The target was the DEAD box helicase DbpA/CsdA RNA-binding domain-containing protein from Spirochaetaceae.

Target sequence: MSNKNQEFSELNESLEPSIKSILESIKSSSDLETLLLYKKLFKKNVPLNLRSYVSAFLLKEYLGKPRRKNTKKAGEKSIFINIGKNRRVYPSDLIQLVSKTAEIEKESIGNIKILDNYSFVNVAGEKADKVVSALDSTEYRGRKLTVNFAKKDI

Starting minibinder sequence: GPNPEDYPDDPEGLRRSIAEDRRMGRFFDRNAAEEDSEDQRRRYRNMAEQFRQRAAALQRRLDALQ

Folding the sequences together gives this model.
């Protein structure tokens, strides 16, 4: 009972700003035509009795915190790299850097997230050690790279 | 100190960079907390501290523009 109440409170605190932002976006209606199209698609594809559950699933999967103890075995691992948009780095540049420097297939490289100064590159789990070893402390675009495992979601 | 090539000169850009660095600090603290290797834990903690120090330096620059 108390663990569930504490978990609810922590989740609510983390999600509240995102939910408020969503509600404000709906109120602004800057692209109402598109929103109504997705509303129609949602109603066509989701039975009435499951709509609240789909909303809960989306909230959990796309706005919620990732589980701290990963229940799924690592298929991909995330790699942190200390370079991003401010050095004009794009996903294709990171794919080329990682695949060539670590000598791995481009198919082993998954999703890439690029921030202003930092990037995260998912790779096949069996390749992650090779990627970190090959790239860490190397020079790229005038910067000494810091490359490390990233076990948590950003 | 922060590399000038890595951050913008305008207040909104500085705010984004500060928030990004603070988020990275918390991120690597979380990685350190669940790491079994003492050497890797230390590396994560060092990275987290460097991000916090960078955020503080950027905050001082932002304050000077206002």
């Amino acid at each position: 009972m108390s663990n569930k109440n504490q978990e609810f409170s922590e989740l609510n605190e983390s999600l509240e700003p995102s939910i408020k932002s969503i509600l404000e976006s709906i109120k602004s209606s800057s692209d109402l035509e598109t929103l109504l199209l997705y509303k129609k698609l949602f109603k066509k594809n989701v039975p009435l009795n499951l709509r609240s559950y789909v909303s809960a699933f989306l909230l959990k999967e796309y706005l919620g915190k990732p589980r701290r103890k990963n229940t799924k075995k690592a298929g991909e691992k995330s790699i942190f790299i200390n370079i991003g948009k401010n050095r004009r780095v794009y996903p294709s540049d990171l794919i080329q850097l990682v695949s060539k420097t670590a000598e791995i297939e481009k198919e082993s490289i998954g999703n890439i997230k690029i921030l202003d100064n930092y990037s995260f590159v998912n790779v096949a789990g069996e390749k992650a050690d090779k990627v970190v070893s090959a790239l860490d402390s190397t020079e790229y675009r005038g910067r000494k790279l810091t490359v490390n495992f990233a076990k948590k979601d950003i | 100190g922060p590399n000038p090539e890595d951050y913008p000169d305008d207040p909104e850009g500085l705010r984004r960079s500060i928030a990004e660095d603070r988020r990275m600090g918390r991120f690597f603290d979380r990685n350190a907390a669940e790491e079994d290797s003492e050497d890797q834990r230390r590396r994560y903690r060092n990275m987290a501290e460097q991000f916090r120090q960078r955020a503080a330096a950027l905050q001082r620059r932002l304050d000077a523009l206002q």

All structures and binding outcomes here were predicted from modeled interfaces, and none was measured.

Each mutant was compared with the parent, the best design up to that point. D6E/F51M/R54A changed the starting binder's Asp6, a loop residue salt-bridged to target Arg87 and Arg143, and two second-helix residues: Phe51, against target Phe80 and Tyr118, and Arg54, near Arg143. Predicted affinity was similar to the parent's, and the mutant was not kept. Glu6 retained both salt bridges, Met51 covered the same rings, and Ala54 made no lasting contact. The first two replacements conserved charge and hydrophobicity, which may explain the tolerance.

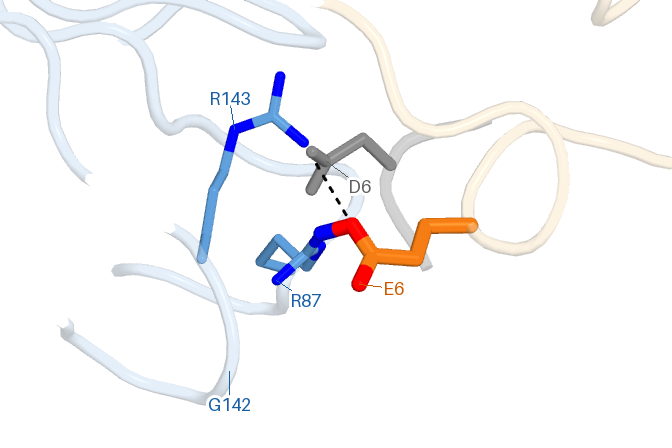
D6E near target Arg87 and Arg143, with the old binder superposed on the new pose, the old side chain gray, the new one orange and target residues blue. Dashes in these pictures mark polar contacts in a single prediction; some don't hold up in repeat predictions, and the text doesn't count them.

F28W replaced the first-helix phenylalanine that lay against target Phe80. With this change, predicted affinity slipped, and the parent stayed. The complex could not be modeled reliably, but the larger indole may have fitted poorly beside Phe80.

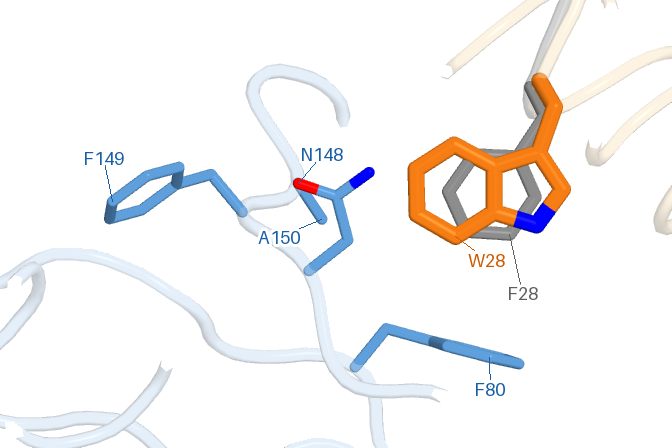
F28W with target Phe80, Asn148, Phe149 and Ala150.

E5M/R26Y/F27Y altered binder Glu5, a loop residue grazing target Arg87, and first-helix Arg26 and Phe27. Arg26 had no stable partner, while Phe27 lay against target Phe120, Ala150 and Lys152 through Ile154. The mutant was predicted to bind better and became the parent. Tyr27 kept most of that packing and added hydrogen bonds to the backbone of Ala150 and Lys152. Tyr26 reached target Tyr62, and Met5 only brushed the target. Either tyrosine could have helped, but neither was tested alone.

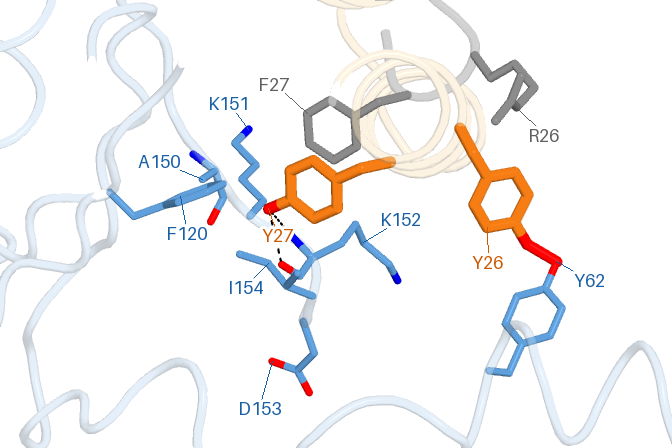
F27Y and R26Y with target Tyr62, Phe120 and Ala150 through Ile154.

D6N/Y26F/F28Y removed the charge that paired binder Asp6 with target Arg87 and Arg143, took the hydroxyl off Tyr26 beside target Tyr62, and added one to Phe28 beside target Phe80. The complex was predicted to be much less stable, and the mutant was dropped. No dependable pose emerged. A polar group at the Phe80 contact was one possible cause, though the three effects could not be separated.

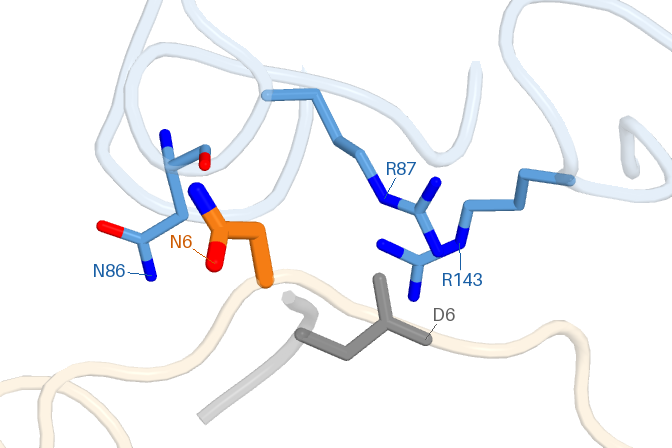
D6N superposed on the parent's pose, with target Asn86, Arg87 and Arg143.

D6P replaced only binder Asp6, with its two salt bridges. Predicted affinity rose, and this mutant became the parent. Pro6 rested against target Arg87, the backbone of binder Pro4 hydrogen-bonded to that arginine, and binder Met5 met target Arg143. The salt bridges were apparently dispensable, perhaps because proline stiffened the loop in a shape that offered other contacts.

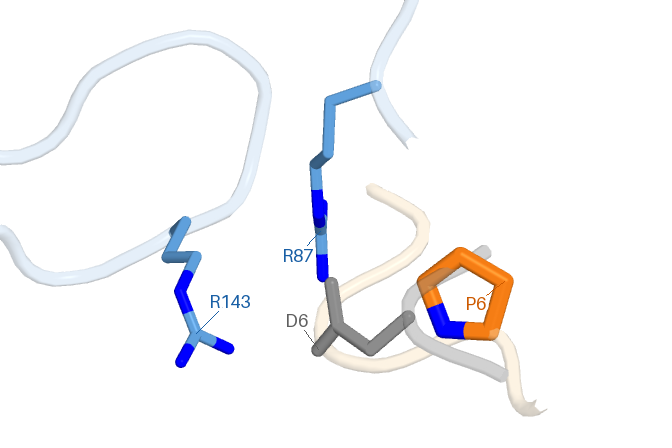
D6P with target Arg87 and Arg143.

E34D/R43D shortened binder Glu34, salt-bridged to target Lys152 from the end of the first helix, and reversed the charge of second-helix Arg43, which by then only skimmed target Asn148. Predicted affinity was higher than the parent's, and both replacements were carried forward. Asp34 kept the bridge and also packed against Lys152, Asp43 remained peripheral, and the Pro4 hydrogen bond disappeared. The added negative charge may have suited this lysine-rich part of the target, but the contacts did not clearly explain the gain.

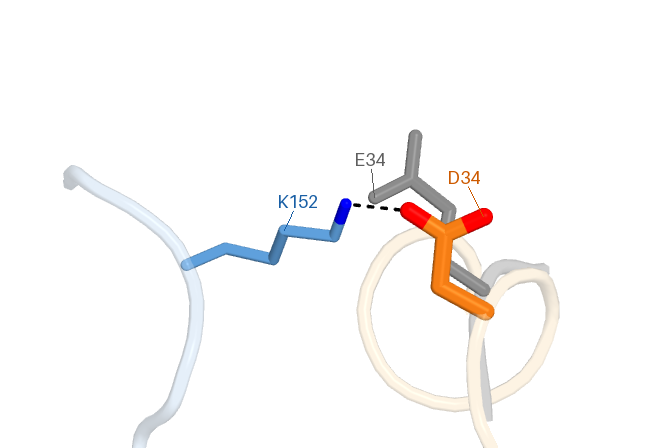
E34D with target Lys152.

P2F/F28W changed binder Pro2, a loop residue with no regular partner, and Phe28, the neighbor of target Phe80. Predicted affinity dropped sharply, so the parent stood. Phe2 found no partner, while Trp28 touched target Phe80, Phe149 and Ala150. Elsewhere, binder Ser17, Glu20 and Arg54 lost contacts with target Asn117, Leu115 and Tyr118, respectively, suggesting that the binder had shifted.

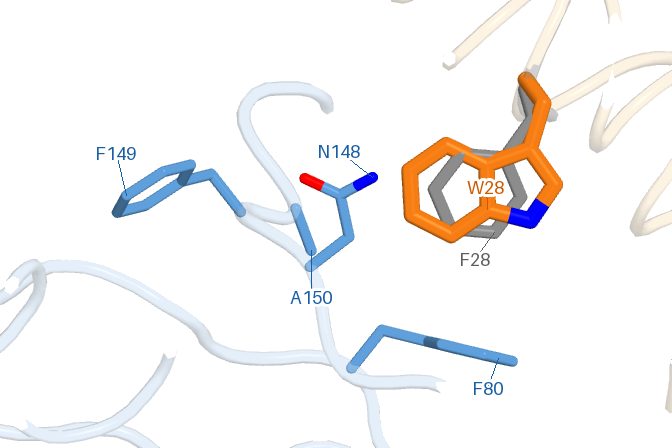
F28W with target Phe80, Asn148, Phe149 and Ala150.

P2F/F28W/R30E combined the same pair with a charge reversal at first-helix Arg30, which lay along target Lys152. It was predicted to bind far worse than the parent and was discarded. Phe2 now reached target Asn82 and Trp28 made the same contacts as before, but Glu30 hardly met Lys152 despite their opposite charges. The Glu20 contact with Leu115 and the Arg54 bond to Tyr118 were again missing.

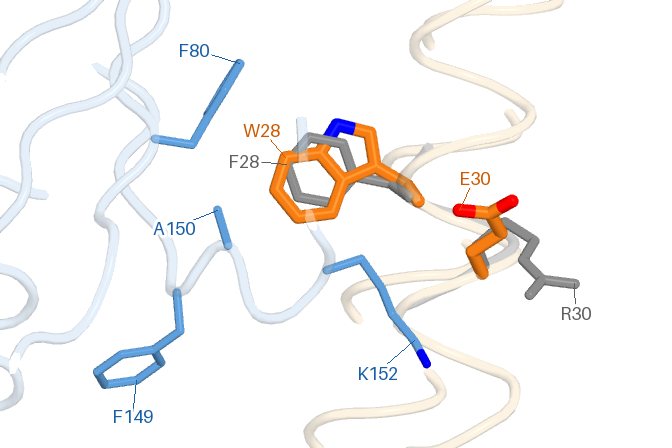
F28W and R30E with target Phe80, Phe149, Ala150 and Lys152.

E20R/R30E/R54I reversed first-helix Glu20, which packed against target Leu115, Asp116 and Tyr118 and hydrogen-bonded to Asn117 and the Asp116 backbone. It also replaced binder Arg30, on target Lys152, and Arg54, bonded to target Tyr118. The complex was expected to be far less stable, and the parent remained. The binder could not be placed with confidence. Although arginine might seem a good match for Asp116, it could not accept hydrogen bonds as Glu20 did, which may have contributed.

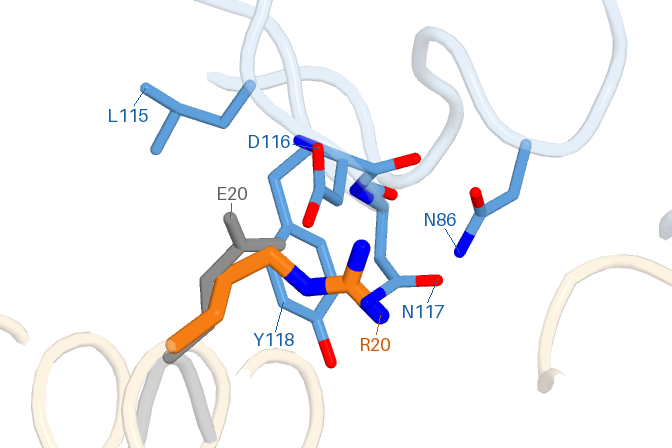
E20R superposed on the parent's pose, with target Asn86 and Leu115 through Tyr118.

M24E/R30G/E35R changed first-helix Met24, against target Tyr118 and Phe120, along with Arg30, on target Lys152, and loop residue Glu35, salt-bridged to target Lys151. Predicted affinity fell steeply, and the mutant was set aside. The pose was uncertain, and each replacement had a plausible cost: a charge on an aromatic patch, a helix-weakening glycine, and an arginine facing a lysine.

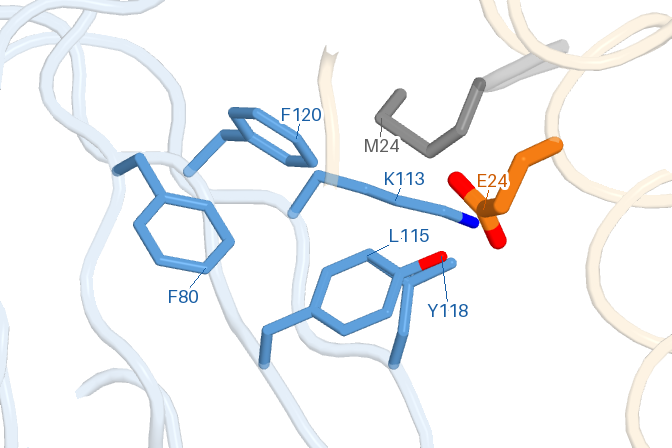
M24E with target Phe80, Leu115, Tyr118 and Phe120.

D21R replaced the binder's first-helix aspartate that hydrogen-bonded to target Tyr118. Predicted affinity was much lower than the parent's, and Asp21 stayed. No reliable pose was obtained, but this single replacement suggested that a short acceptor suited the tyrosine hydroxyl far better than a long, positive side chain.

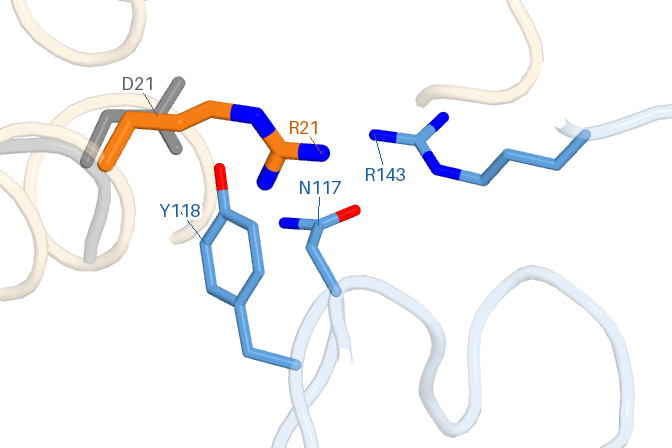
D21R superposed on the parent's pose, with target Asn117, Tyr118 and Arg143.

F28W was then made alone in the current parent, where Phe28 still rested on target Phe80. Predicted affinity slid a long way, and the phenylalanine was retained. Trp28 again reached target Phe149 and Ala150, while binder Glu20 lost Leu115 and Arg54 lost Tyr118. Tryptophan was therefore sufficient for the losses shared by the two P2F/F28W mutants. Its bulk probably gained local contact at the expense of the fit elsewhere.

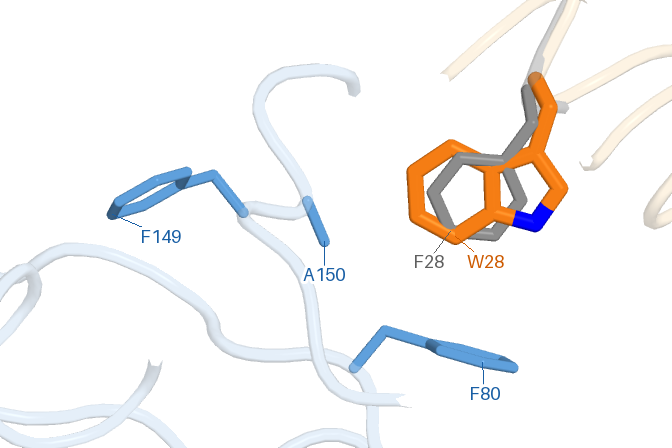
F28W with target Phe80, Phe149 and Ala150.

D9T/S17D changed binder Asp9, a loop residue without a persistent contact, and first-helix Ser17, hydrogen-bonded to target Asn117. The mutant was predicted to bind much worse and was not adopted. Thr9 made no lasting contact and Asp17 kept the hydrogen bond, so the contacts offered little explanation.

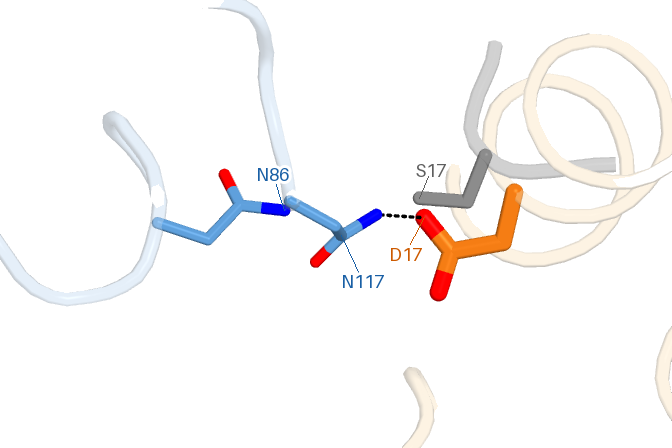
S17D with target Asn86 and Asn117.

N31R/D34H/R54D replaced first-helix Asn31, which hydrogen-bonded to the backbone of target Lys151 and Lys152, Asp34, salt-bridged to Lys152, and Arg54, bonded to target Tyr118. The modeled complex was far less stable, leaving the parent in place. There was no trustworthy pose. Adding a positive charge beside two lysines while removing their neighboring acid was a likely liability, though Asp54 could also have mattered.

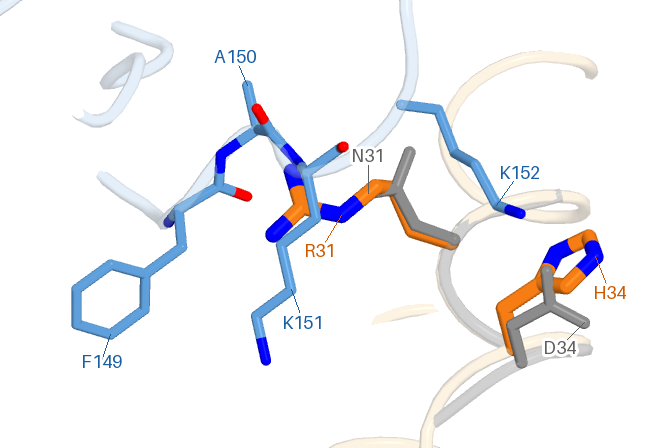
N31R and D34H superposed on the parent's pose, with target Phe149 through Lys152.

P8Q/M24F/R54Y altered binder Pro8, a loop residue glancing off target Asn86, Met24, on target Tyr118 and Phe120, and Arg54, bonded to Tyr118. Predicted affinity fell heavily, and the mutant was dropped. Phe24 additionally touched target Phe80 and Leu115, while Gln8 and Tyr54 had no steady partners. The rigid ring may have crowded a site suited to flexible methionine, but its effect was not isolated.

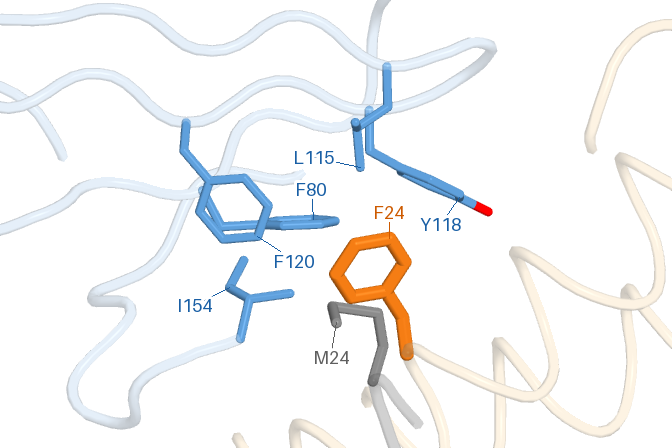
M24F with target Phe80, Leu115, Tyr118, Phe120 and Ile154.

S17D alone replaced the binder serine bonded to target Asn117. Predicted affinity was far lower than the parent's, and Ser17 stayed. Asp17 preserved the bond but sat close to target Asp116 in this model. Repulsion near that acid was a plausible reason, and S17D was enough to account for the D9T/S17D result.

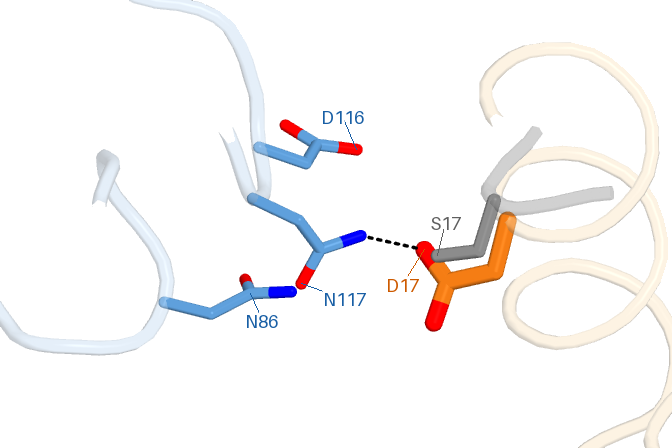
S17D with target Asn86, Asp116 and Asn117.

Y27M/F28L/Y44L exchanged three binder aromatics. Tyr27 packed against target Phe120, Ala150, Lys152 and Ile154 and bonded to the Lys152 backbone, Phe28 met target Phe80, and second-helix Tyr44 bonded to the backbone of target Phe149. Predicted affinity declined sharply, and the parent was kept. The pose was unresolved, but the replacements retained hydrophobicity while removing the rings and both hydroxyls, so hydrophobicity alone seemed insufficient.

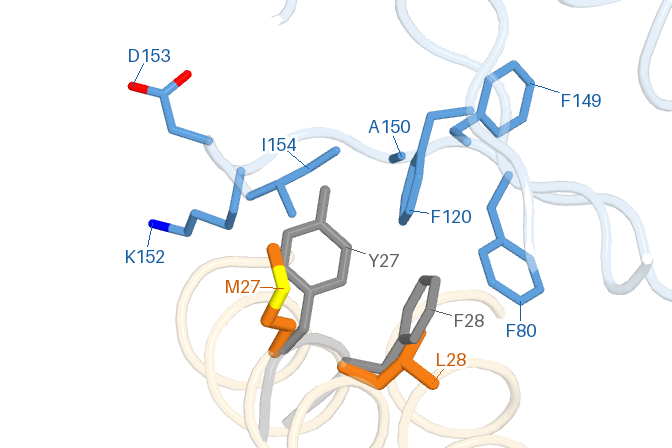
Y27M and F28L superposed on the parent's pose, with target Phe80, Phe120, Phe149, Ala150 and Lys152 through Ile154.

P6E replaced binder Pro6, which in this parent only brushed target Arg87 and Asn117. The mutant was predicted to bind about the same, and proline stayed. Glu6 packed against Arg87 and formed salt bridges with Arg87 and Arg143. These exposed ion pairs may merely have offset the loss of loop rigidity.

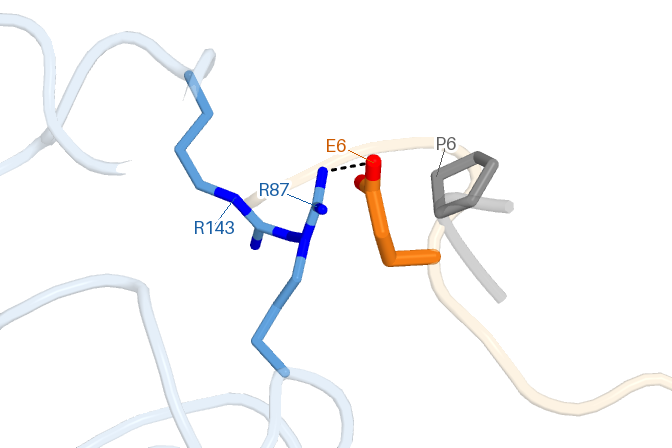
P6E with target Arg87 and Arg143.

The best design overall carried E5M/D6P/R26Y/F27Y/E34D/R43D. It had a confidently modeled interface and was predicted to bind far better than the starting design.

Final sequence: GPNPMPYPDDPEGLRRSIAEDRRMGYYFDRNAADEDSEDQRRDYRNMAEQFRQRAAALQRRLDALQ

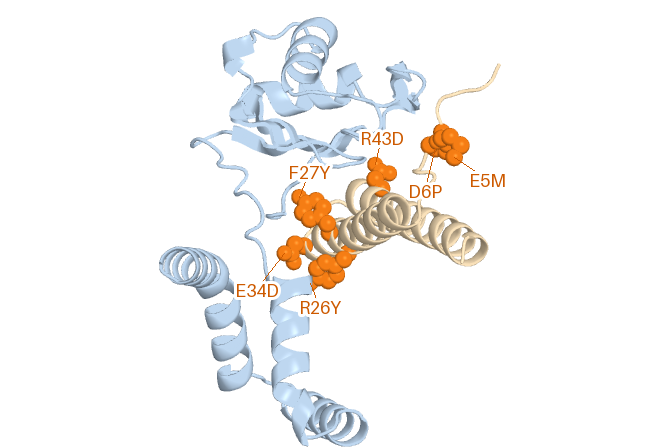
The final complex, with the target pale blue, the binder pale orange and side chains that differ from the start as orange spheres.

The predictions favored a binder that covered the target's aromatic patch of Phe80, Tyr118 and Phe120 with moderately sized hydrophobic side chains: Met24, Phe28, Met47 and Phe51. Beside the patch, binder Tyr27 and Tyr44 supplied rings able to hydrogen-bond to the target backbone. At the target's Leu115 to Tyr118 segment, the predictions favored small, neutral Ser17 and the acceptors Glu20 and Asp21, with binder Arg16 pairing with Asp116. At target Lys151 and Lys152, they favored a backbone-binding amide at binder position 31 and acids at 34 and 35, although these were only varied in combination. Position 6 accommodated proline or glutamate about equally.

The clearest things to avoid were tryptophan at 28, aspartate at 17 and arginine at 21, each of which lowered predicted affinity on its own. Extra contacts from a larger side chain, or from new salt bridges, did not by themselves mean better predicted binding.